# Replacements in a minibinder against thiamine-phosphate synthase

The target was thiamine-phosphate synthase from Bacillales.

Target sequence: MFKKPSIYFIMGTANVKDEEPLTVLEDALQAGITHFQLREKGKGALVGSELVAFAQACKRLCKIYGVPFIVNDDVELALSVQADGIHLGQGDWKEGVKEVITSKGMVLGRSVHTMHEAKDAIRSGADYLGVGSVFPTLTKPDAEHEVGASTSLIRELHERFPNIPVIGIGGIEPSNVHVVWEAGATGVAVISCICKTSERREVISKLSPPLKIERRAR

Starting binder sequence: SEEEKRAYRKNFLALGRIIKRYFMREKGMTEAEARAELLRVYKSDEDFPLYEIFTEEEVRALVAEV

This is the structural model for those sequences.
């Protein structure tokens, strides 16, 4: 379930240096994030039983705060820990995955980069779309060629498919987030600006859209 | 397996400390009350495979360590 404004936090163990990842997650939950995605990939990522145990702990902590727990990419992990949702990129989608996800009542998110991909994702049963990268970022070094075009896609999706939640992602921080809200996004997804601060409540407040924009008559 | 027990033990101690602090700070519980509530949380969640990995006695010991 996605309502504007959604503050979608993405974290894996590599995103946190001088703190425990579970402590960072709890601080972010207390500060008011609305969704959490475990994105545990890359060099040094947890695997096997360590990954499962960590995911279970993240899920439990999210449950205490009433926040949906979403797993990135790994359908088997999401199923084994009974995640609230799964988020898949274009390379992660396989025929038949939809039926498994739907049968478990999981929320399905899809990363999309074009209107064609968005229409395909909607047809395949996506509950929300991730659009990025909106801004250049080094946090996800596998970013696609669509840097700078993402706000146009968010705006078009908002106009043509207003009932599908759209989450902007990539390089988003307090200083530039207004661009994403002005494009009509339902939410914004962030990693480093929450992971790397000691002032998570302040950062999350600055990520939220101004209330007065929504009250304009015409 | 022992590797599984080690991985779950590590994460549940870290999680337990956070949840205990939450109960004491947000709910006004004493430390003893927070540990009792933590034990209830660990026992009540069918999504949580704690009893597939640990005995009831081992779970109580984990909560006492927190």
């Amino acid at each position: 379930m996605f309502k504007k404004p959604s503050i979608y936090f993405i974290m894996g163990t590599a995103n946190v240096k001088d703190e425990e990842p579970l402590t960072v997650l709890e601080d972010a939950l207390q500060a008011g994030i609305t969704h959490f995605q475990l994105r545990e990939k890359g060099k040094g990522a947890l695997v096997g039983s360590e990954l499962v145990a960590f995911a279970q702990a993240c899920k439990r902590l999210c449950k205490i705060y009433g926040v949906p727990f979403i797993v990135n990419d790994d359908v088997e992990l999401a199923l084994s820990v009974q995640a609230d949702g799964i988020h898949l990129g274009q390379g992660d989608w396989k025929e038949g995955v939809k039926e498994v996800i739907t049968s478990k009542g999981m929320v399905l998110g899809r990363s999309v980069h074009t209107m064609h991909e968005a229409k395909d994702a909607i047809r395949s049963g996506a509950d929300y779309l991730g659009v990025g990268s909106v801004f250049p970022t080094l946090t996800k070094p596998d970013a696609e060629h669509e840097v700078g075009a993402s706000t146009s896609l968010i705006r078009e999706l908002h106009e043509r498919f207003p009932n599908i939640p759209v989450i902007g992602i990539g390089g988003i921080e307090p200083s530039n987030v207004h661009v994403v809200w002005e494009a009509g996004a339902t939410g914004v997804a962030v990693i480093s600006c929450i992971c790397k601060t000691s002032e998570r409540r302040e950062v999350i407040s600055k990520l939220s859209p101004p209330l007065k924009i929504e009250r304009r008559a015409r | 397996s022992e590797e599984e027990k080690r991985a779950y033990r590590k994460n549940f101690l870290a999680l337990g400390r956070i949840i205990k602090r939450y109960f004491m700070r947000e709910k006004g519980m004493t430390e003893a009350e927070a540990r009792a509530e933590l034990l209830r949380v660990y026992k009540s969640d069918e999504d949580f495979p704690l009893y597939e990995i640990f005995t009831e006695e081992e779970v109580r010991a984990l909560v006492a360590e927190v």

All structures and outcomes here were computed by a prediction model rather than measured, and real binding may differ.

## Round 1: alanine 7 to glutamate

The first replacement in the starting design was alanine 7 to glutamate. Ala7, in the binder's first helix, rested against the target's Ser49 and Glu50. Predicted affinity decreased sharply, and the starting design remained the parent, the design on which the next variant was built.

The variant could not be placed on the target with confidence. A longer, negatively charged side chain probably fitted poorly beside the acidic Glu50.

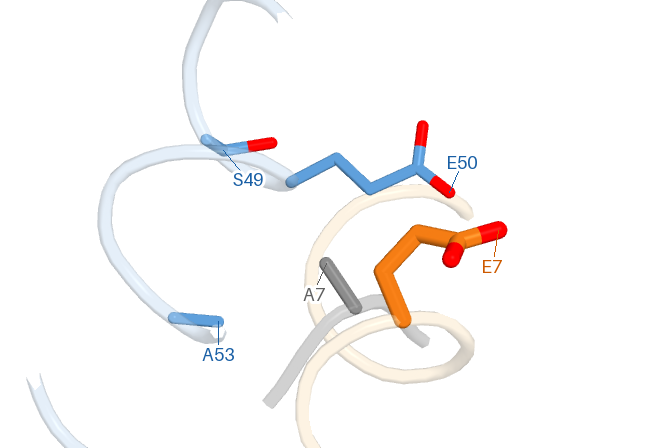
Alanine 7 to glutamate, with the old side chain in gray, the new one in orange and the target's Ser49, Glu50 and Ala53 in blue. Here and below, any dashes link polar atoms that lie close in one sampled model; the text counts only contacts that most of the models share.

## Round 2: glutamate 3 to histidine

Near the start of the same helix, binder Glu3 only grazed the target's Ser49. With histidine there, the variant scored level with the parent and was not kept.

His3 brushed the target's Ser49 and Glu50. Elsewhere, binder Asp47 met target Gln82, while binder Pro49 left target Gln56. Position 3 seemed too peripheral to matter much.

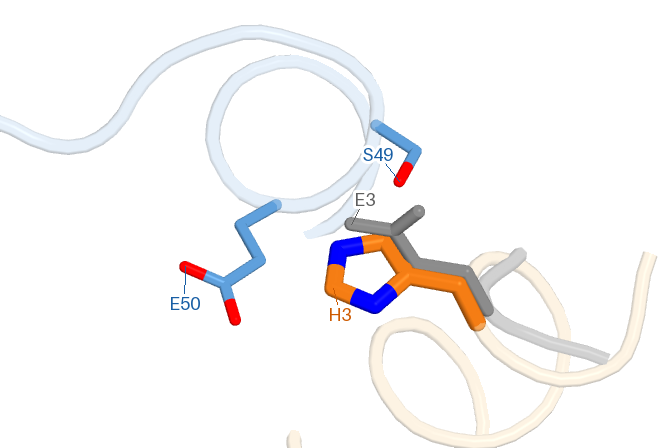
Glutamate 3 to histidine, beside the target's Ser49 and Glu50.

## Round 3: alanine 14 to tyrosine

Binder Ala14, midway along the first helix and in faint contact with the target's Leu22, became tyrosine. This replacement was expected to reduce affinity greatly, so the parent stayed.

No reliable bound arrangement emerged. The aromatic ring may have been too bulky: a light contact does not necessarily mean there is room to grow.

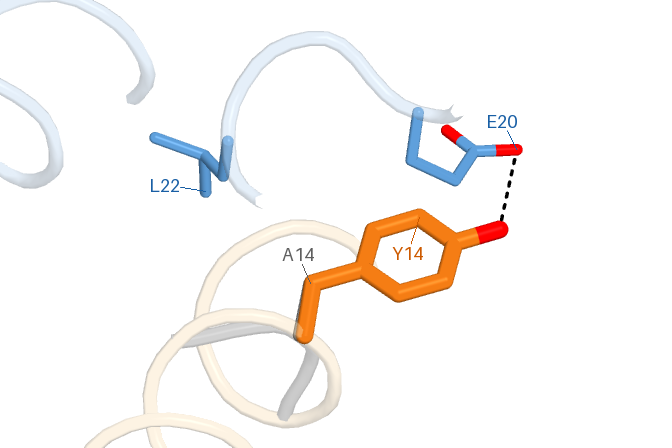
Alanine 14 to tyrosine, with the target's Glu20 and Leu22.

## Round 4: glutamate 4 to valine and asparagine 11 to serine

This round combined glutamate 4 to valine with asparagine 11 to serine. In the first helix, Glu4 skimmed the target's Ser49, and Asn11 lay against its Ala53 and Phe54. The variant scored far above the parent, and both replacements were carried forward.

Val4 still only skimmed Ser49, and Ser11 kept the contact with Ala53. Binder Tyr8 gained a hydrogen bond to target Gln56, while binder Ala14 and Ile18 reached target Glu20 and Leu61, respectively. The smaller serine may have let the helix settle closer, or losing a negative charge may have helped; neither replacement was tested alone.

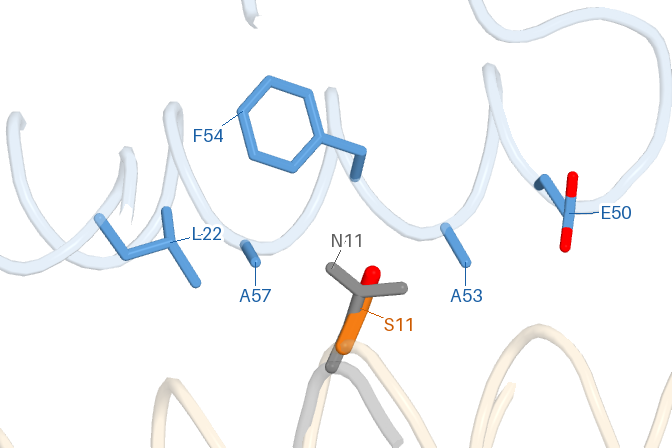
Asparagine 11 to serine, near the target's Ala53, Phe54 and Ala57.

## Round 5: tyrosine 8 to arginine and serine 11 to valine

Binder Tyr8 became arginine, and Ser11 became valine. Both had touched the target's Ala53, and Tyr8 had also leaned on its Gln56 and hydrogen-bonded to it. Predicted affinity decreased, and the pair was dropped.

Both new residues still touched Ala53, and Arg8 kept the hydrogen bond but not the packing with Gln56. Binder Ala14 and Ile18 lost their recently gained contacts. Removing the ring or adding a branched side chain could have shifted the helix.

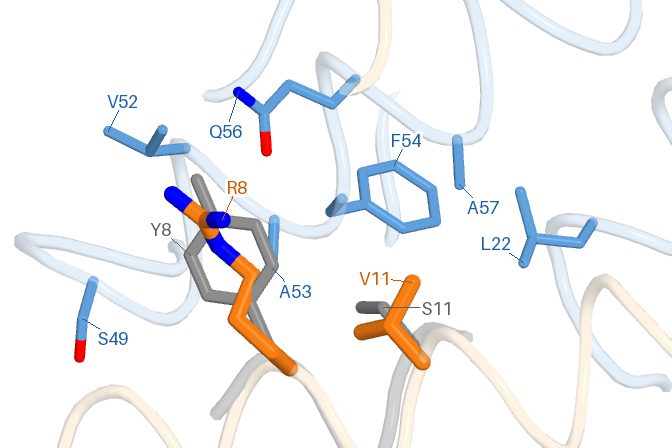
Tyrosine 8 to arginine and serine 11 to valine, with the target's Ala53, Phe54 and Gln56.

## Round 6: alanine 7 to glutamine and leucine 15 to histidine

Next came alanine 7 to glutamine with leucine 15 to histidine. Ala7 sat against the target's Ser49 and Glu50, while Leu15, two turns along the helix, nestled among its Ala57, Arg60 and Leu61. The variant scored far below the parent and was discarded.

Its position on the target was uncertain. Glutamine may have crowded a tight spot, and polar histidine may have suited the largely nonpolar patch poorly, but their effects could not be separated.

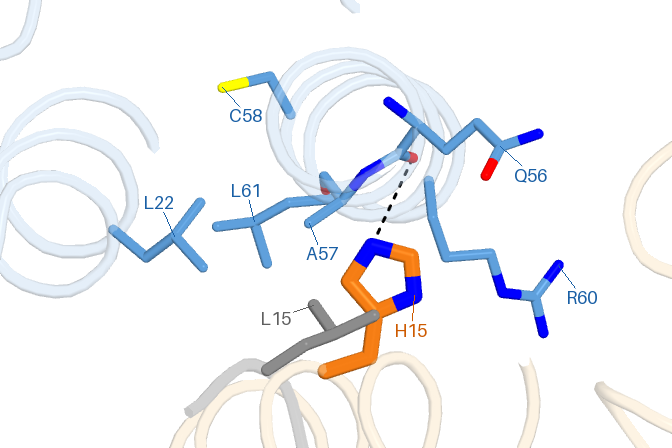
Leucine 15 to histidine, among the target's Ala57, Arg60 and Leu61.

## Round 7: leucine 15 to tyrosine

Binder Leu15, in contact with the target's Ala57, Arg60 and Leu61, was now changed alone, to tyrosine. A large decrease in predicted affinity followed, and leucine stayed.

Tyr15 touched the same residues, but the surrounding contacts shifted. Binder Ile19 and Asp45 gained contacts, whereas binder Ala14, Val41 and Glu46 parted from target Glu20, Arg60 and Lys63, respectively. The larger ring, with its polar hydroxyl, probably fitted only at the expense of the wider interface.

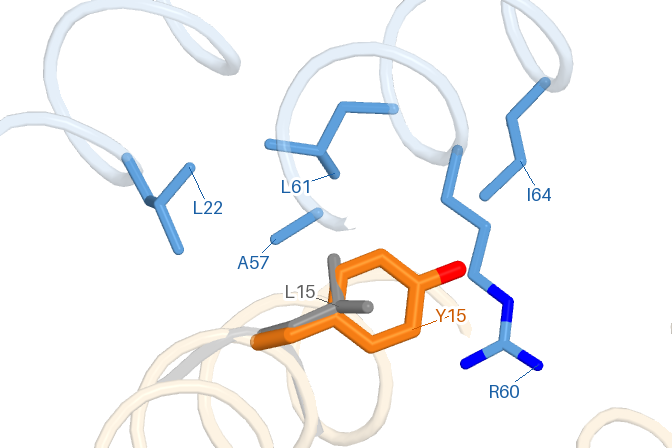
Leucine 15 to tyrosine, with the target's Ala57, Arg60, Leu61 and Ile64.

## Round 8: glutamate 26 to leucine

The binder's Glu26, near the end of the first helix, made only glancing contact with the target's Gln30. Replacing it with leucine was expected to reduce affinity substantially, and the parent was retained.

Leu26 lightly touched target Gln30 and Tyr65. Salt bridges disappeared between binder Arg25 and the target's own Glu26, and between binder Glu46 and target Lys63. The binder's glutamate may have helped position its neighbor Arg25, while leucine offered little packing in return.

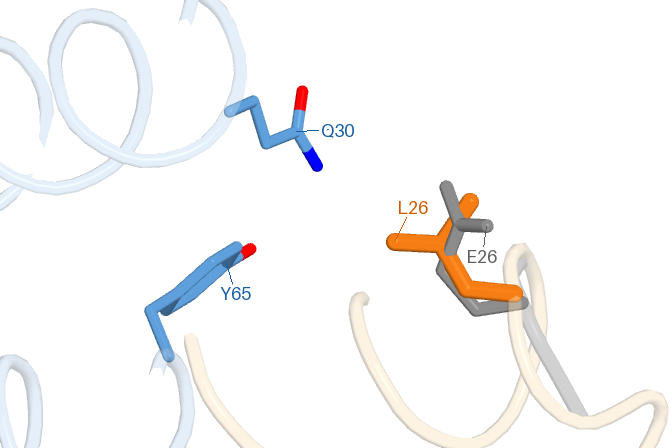
Glutamate 26 to leucine, beside the target's Gln30 and Tyr65.

## Round 9: leucine 15 to lysine and arginine 25 to proline

Leucine 15 to lysine was paired with arginine 25 to proline. Leu15 lay against the target's Ala57, Arg60 and Leu61, and Arg25 formed a salt bridge with its Glu26. Predicted affinity fell steeply, so neither replacement was kept.

The prediction gave no trustworthy complex. Either change could have been responsible: lysine brought charge to a mostly nonpolar site, while proline removed the salt bridge and may have distorted the helix end.

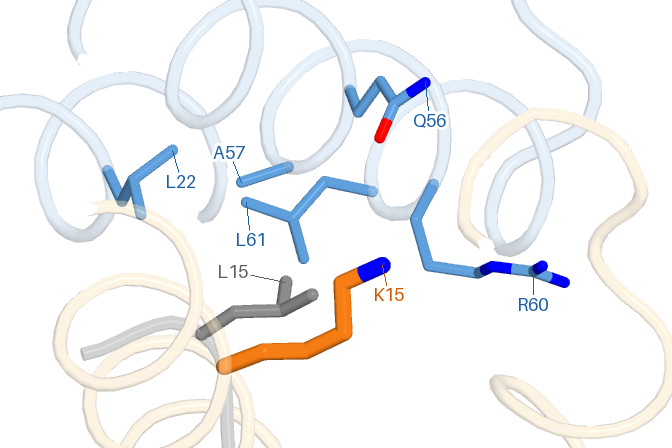
Leucine 15 to lysine, laid onto the parent's pose, with the target's Ala57, Arg60 and Leu61.

## Round 10: serine 11 to leucine

Binder Ser11, which touched the target's Ala53, became leucine. The variant scored below the parent and was set aside.

Leu11 reached target Phe54 as well as Ala53, and binder Ile19 met target Arg60. However, binder Ala7 lost target Ser49, and binder Ala14 lost target Glu20. The larger side chain seemed to act as a wedge, gaining contact while lifting its neighbors away.

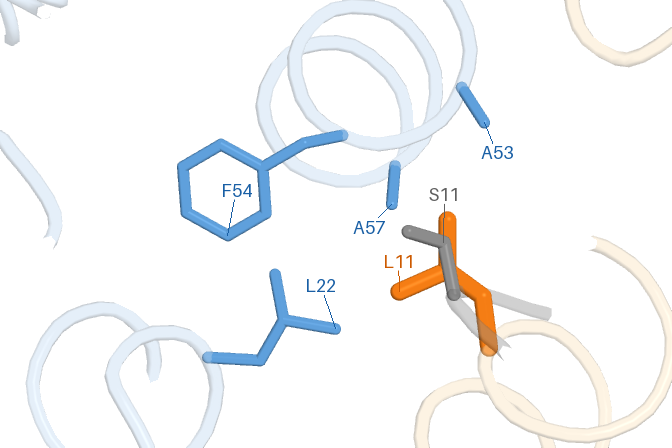
Serine 11 to leucine, near the target's Leu22, Ala53, Phe54 and Ala57.

## Round 11: alanine 14 to tryptophan

In this parent, binder Ala14 rested on Glu20, in a target loop. Changing it to tryptophan decreased predicted affinity by a wide margin, leaving the parent in place.

Trp14 still touched Glu20, and binder Phe12 and Val41 made new contacts. Yet binder Tyr8 lost its hydrogen bond to target Gln56, and binder Glu46 its salt bridge to target Lys63. As with tyrosine here, a bulky ring probably disturbed the seating of the helix.

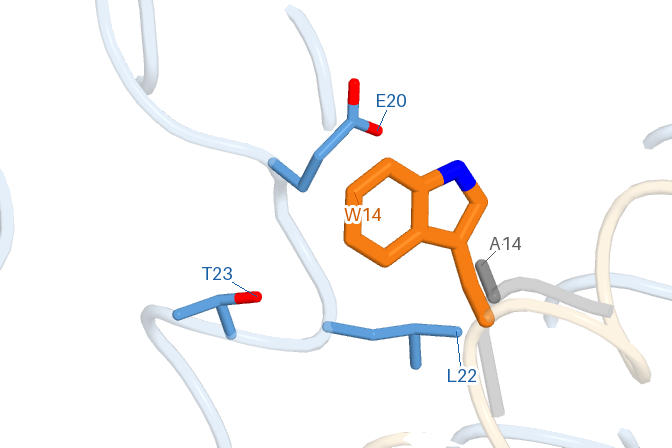
Alanine 14 to tryptophan, with the target's Glu20, Leu22 and Thr23.

## Round 12: valine 4 to glutamate and tyrosine 22 to arginine

Valine 4 to glutamate and tyrosine 22 to arginine altered opposite ends of the first helix. Val4 grazed the target's Ser49, and Tyr22 lay against its Ile64 and Tyr65. Predicted affinity was essentially unchanged, and the parent stayed.

Glu4 also grazed Ser49, while Arg22 held on to Ile64 alone. Binder Asp45 gained a salt bridge to target Arg60 as binder Glu46 lost its own to target Lys63. Unless opposing effects cancelled, neither the valine nor the aromatic ring was essential.

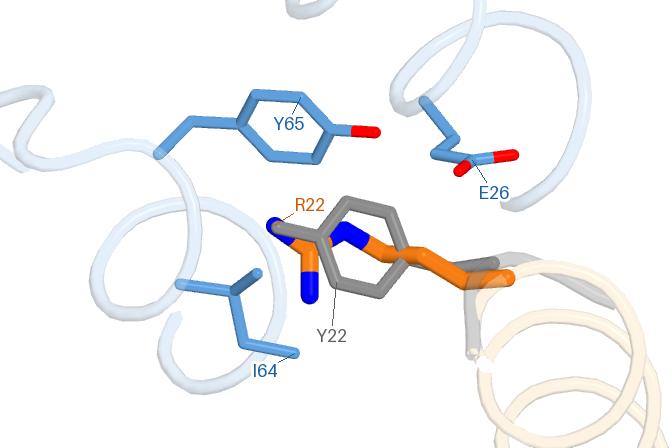
Tyrosine 22 to arginine, beside the target's Glu26, Ile64 and Tyr65.

## Round 13: arginine 25 to lysine

Binder Arg25, the salt-bridge partner of the target's Glu26, became lysine. The replacement was expected to reduce affinity and was not adopted.

Lys25 made no lasting contact with the target, and contacts elsewhere were both gained and lost. Positive charge alone was apparently insufficient; arginine's longer reach and broad guanidinium group probably suited the target's carboxylate better.

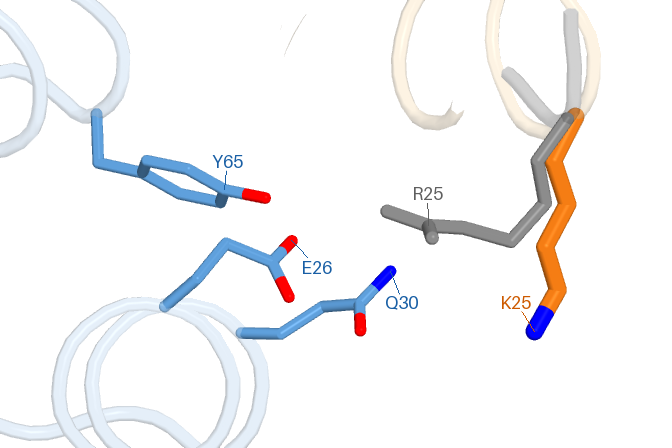
Arginine 25 to lysine, with the target's Glu26, Gln30 and Tyr65.

## Round 14: serine 11 to asparagine and valine 41 to isoleucine

Serine 11 to asparagine came together with valine 41 to isoleucine. Ser11 touched the target's Ala53, and Val41, in the binder's second helix, touched target Arg60. The variant scored about the same as the parent, which was retained.

Asn11 contacted target Ala53 and Phe54, Ile41 only brushed Arg60, and binder Ala14 lost target Glu20. Since asparagine returned at no evident cost in this pairing, the gain in round 4 could not simply be assigned to serine.

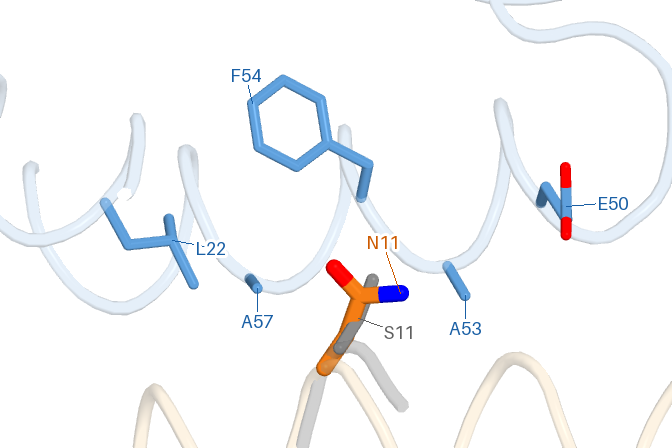
Serine 11 to asparagine, near the target's Ala53, Phe54 and Ala57.

## Round 15: alanine 14 to proline

Binder Ala14, lying against the target's Glu20, was replaced by proline. Predicted affinity increased, and this variant became the parent.

Pro14 kept the contact with Glu20, and binder Lys10 formed a salt bridge with target Glu50. Proline usually disrupts the middle of a helix, but here its compact ring may have fitted where aromatic rings did not, perhaps bending the helix slightly in a useful direction.

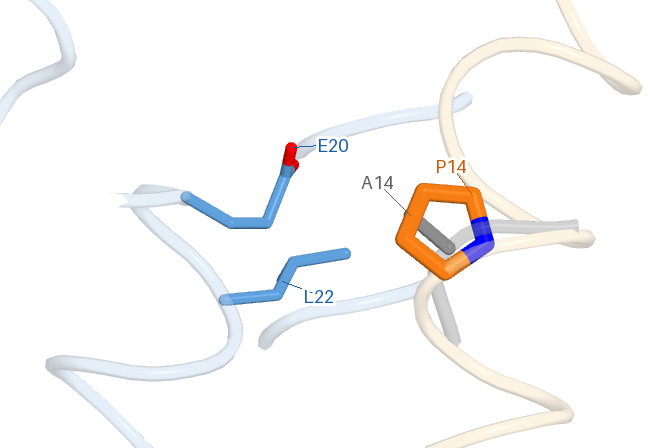
Alanine 14 to proline, with the target's Glu20 and Leu22.

## Round 16: tyrosine 42 to phenylalanine

Tyrosine 42 to phenylalanine removed a hydroxyl from a residue of the binder's second helix that had no persistent contact with the target. The replacement was expected to enhance affinity and was kept.

Phe42 did not engage the target either, so direct contact did not explain the gain. Elsewhere, binder Ser11 hydrogen-bonded to the backbone of target Phe54, and binder Pro14 and Asp47 reached target Leu22 and Arg60, respectively. Altered packing within the binder may have adjusted its fit.

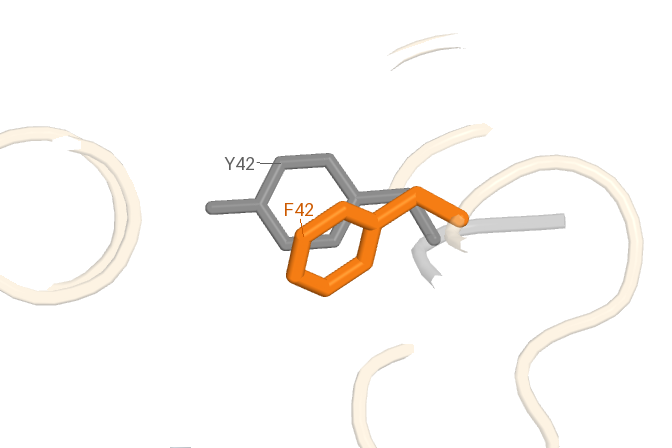
Tyrosine 42 to phenylalanine, with no target residue close enough to be drawn.

## The final design

The best design overall carried glutamate 4 to valine, asparagine 11 to serine, alanine 14 to proline and tyrosine 42 to phenylalanine. It scored far above the start, and its interface was predicted with confidence.

Final binder sequence: SEEVKRAYRKSFLPLGRIIKRYFMREKGMTEAEARAELLRVFKSDEDFPLYEIFTEEEVRALVAEV

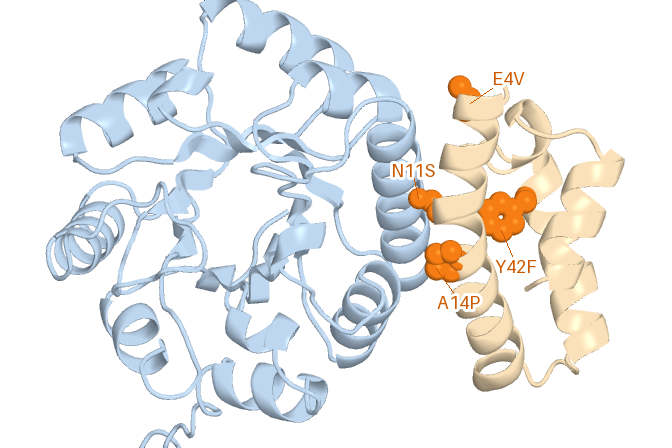
The final complex, with the target in pale blue, the binder in pale orange and side chains that differ from the start as orange spheres.

## What the target wanted from a binder

The predictions favored a closely seated first helix with compact side chains at binder positions 7, 11 and 14: alanine against target Ser49 and Glu50, serine (or possibly asparagine) against target Ala53, and proline against target Glu20 and Leu22. Leucine was preferred at position 15, among the target's Ala57, Arg60 and Leu61. Binder Tyr8, Ile18, Ile19 and Tyr22 extended this packing, and phenylalanine was favored over tyrosine at position 42, away from the contact surface.

Complementary charges lined the edges. Binder Lys10 paired with target Glu50, and binder Arg25 with target Glu26. In the binder's loop, Asp45 and Asp47 met the target's basic Lys59, Arg60 and Lys63, while binder Phe48 and Pro49 covered target Gln56.

In the binder, the predictions argued against glutamate at position 7, leucine at 11, large aromatic rings at 14 or 15, lysine in place of Arg25 and leucine in place of Glu26.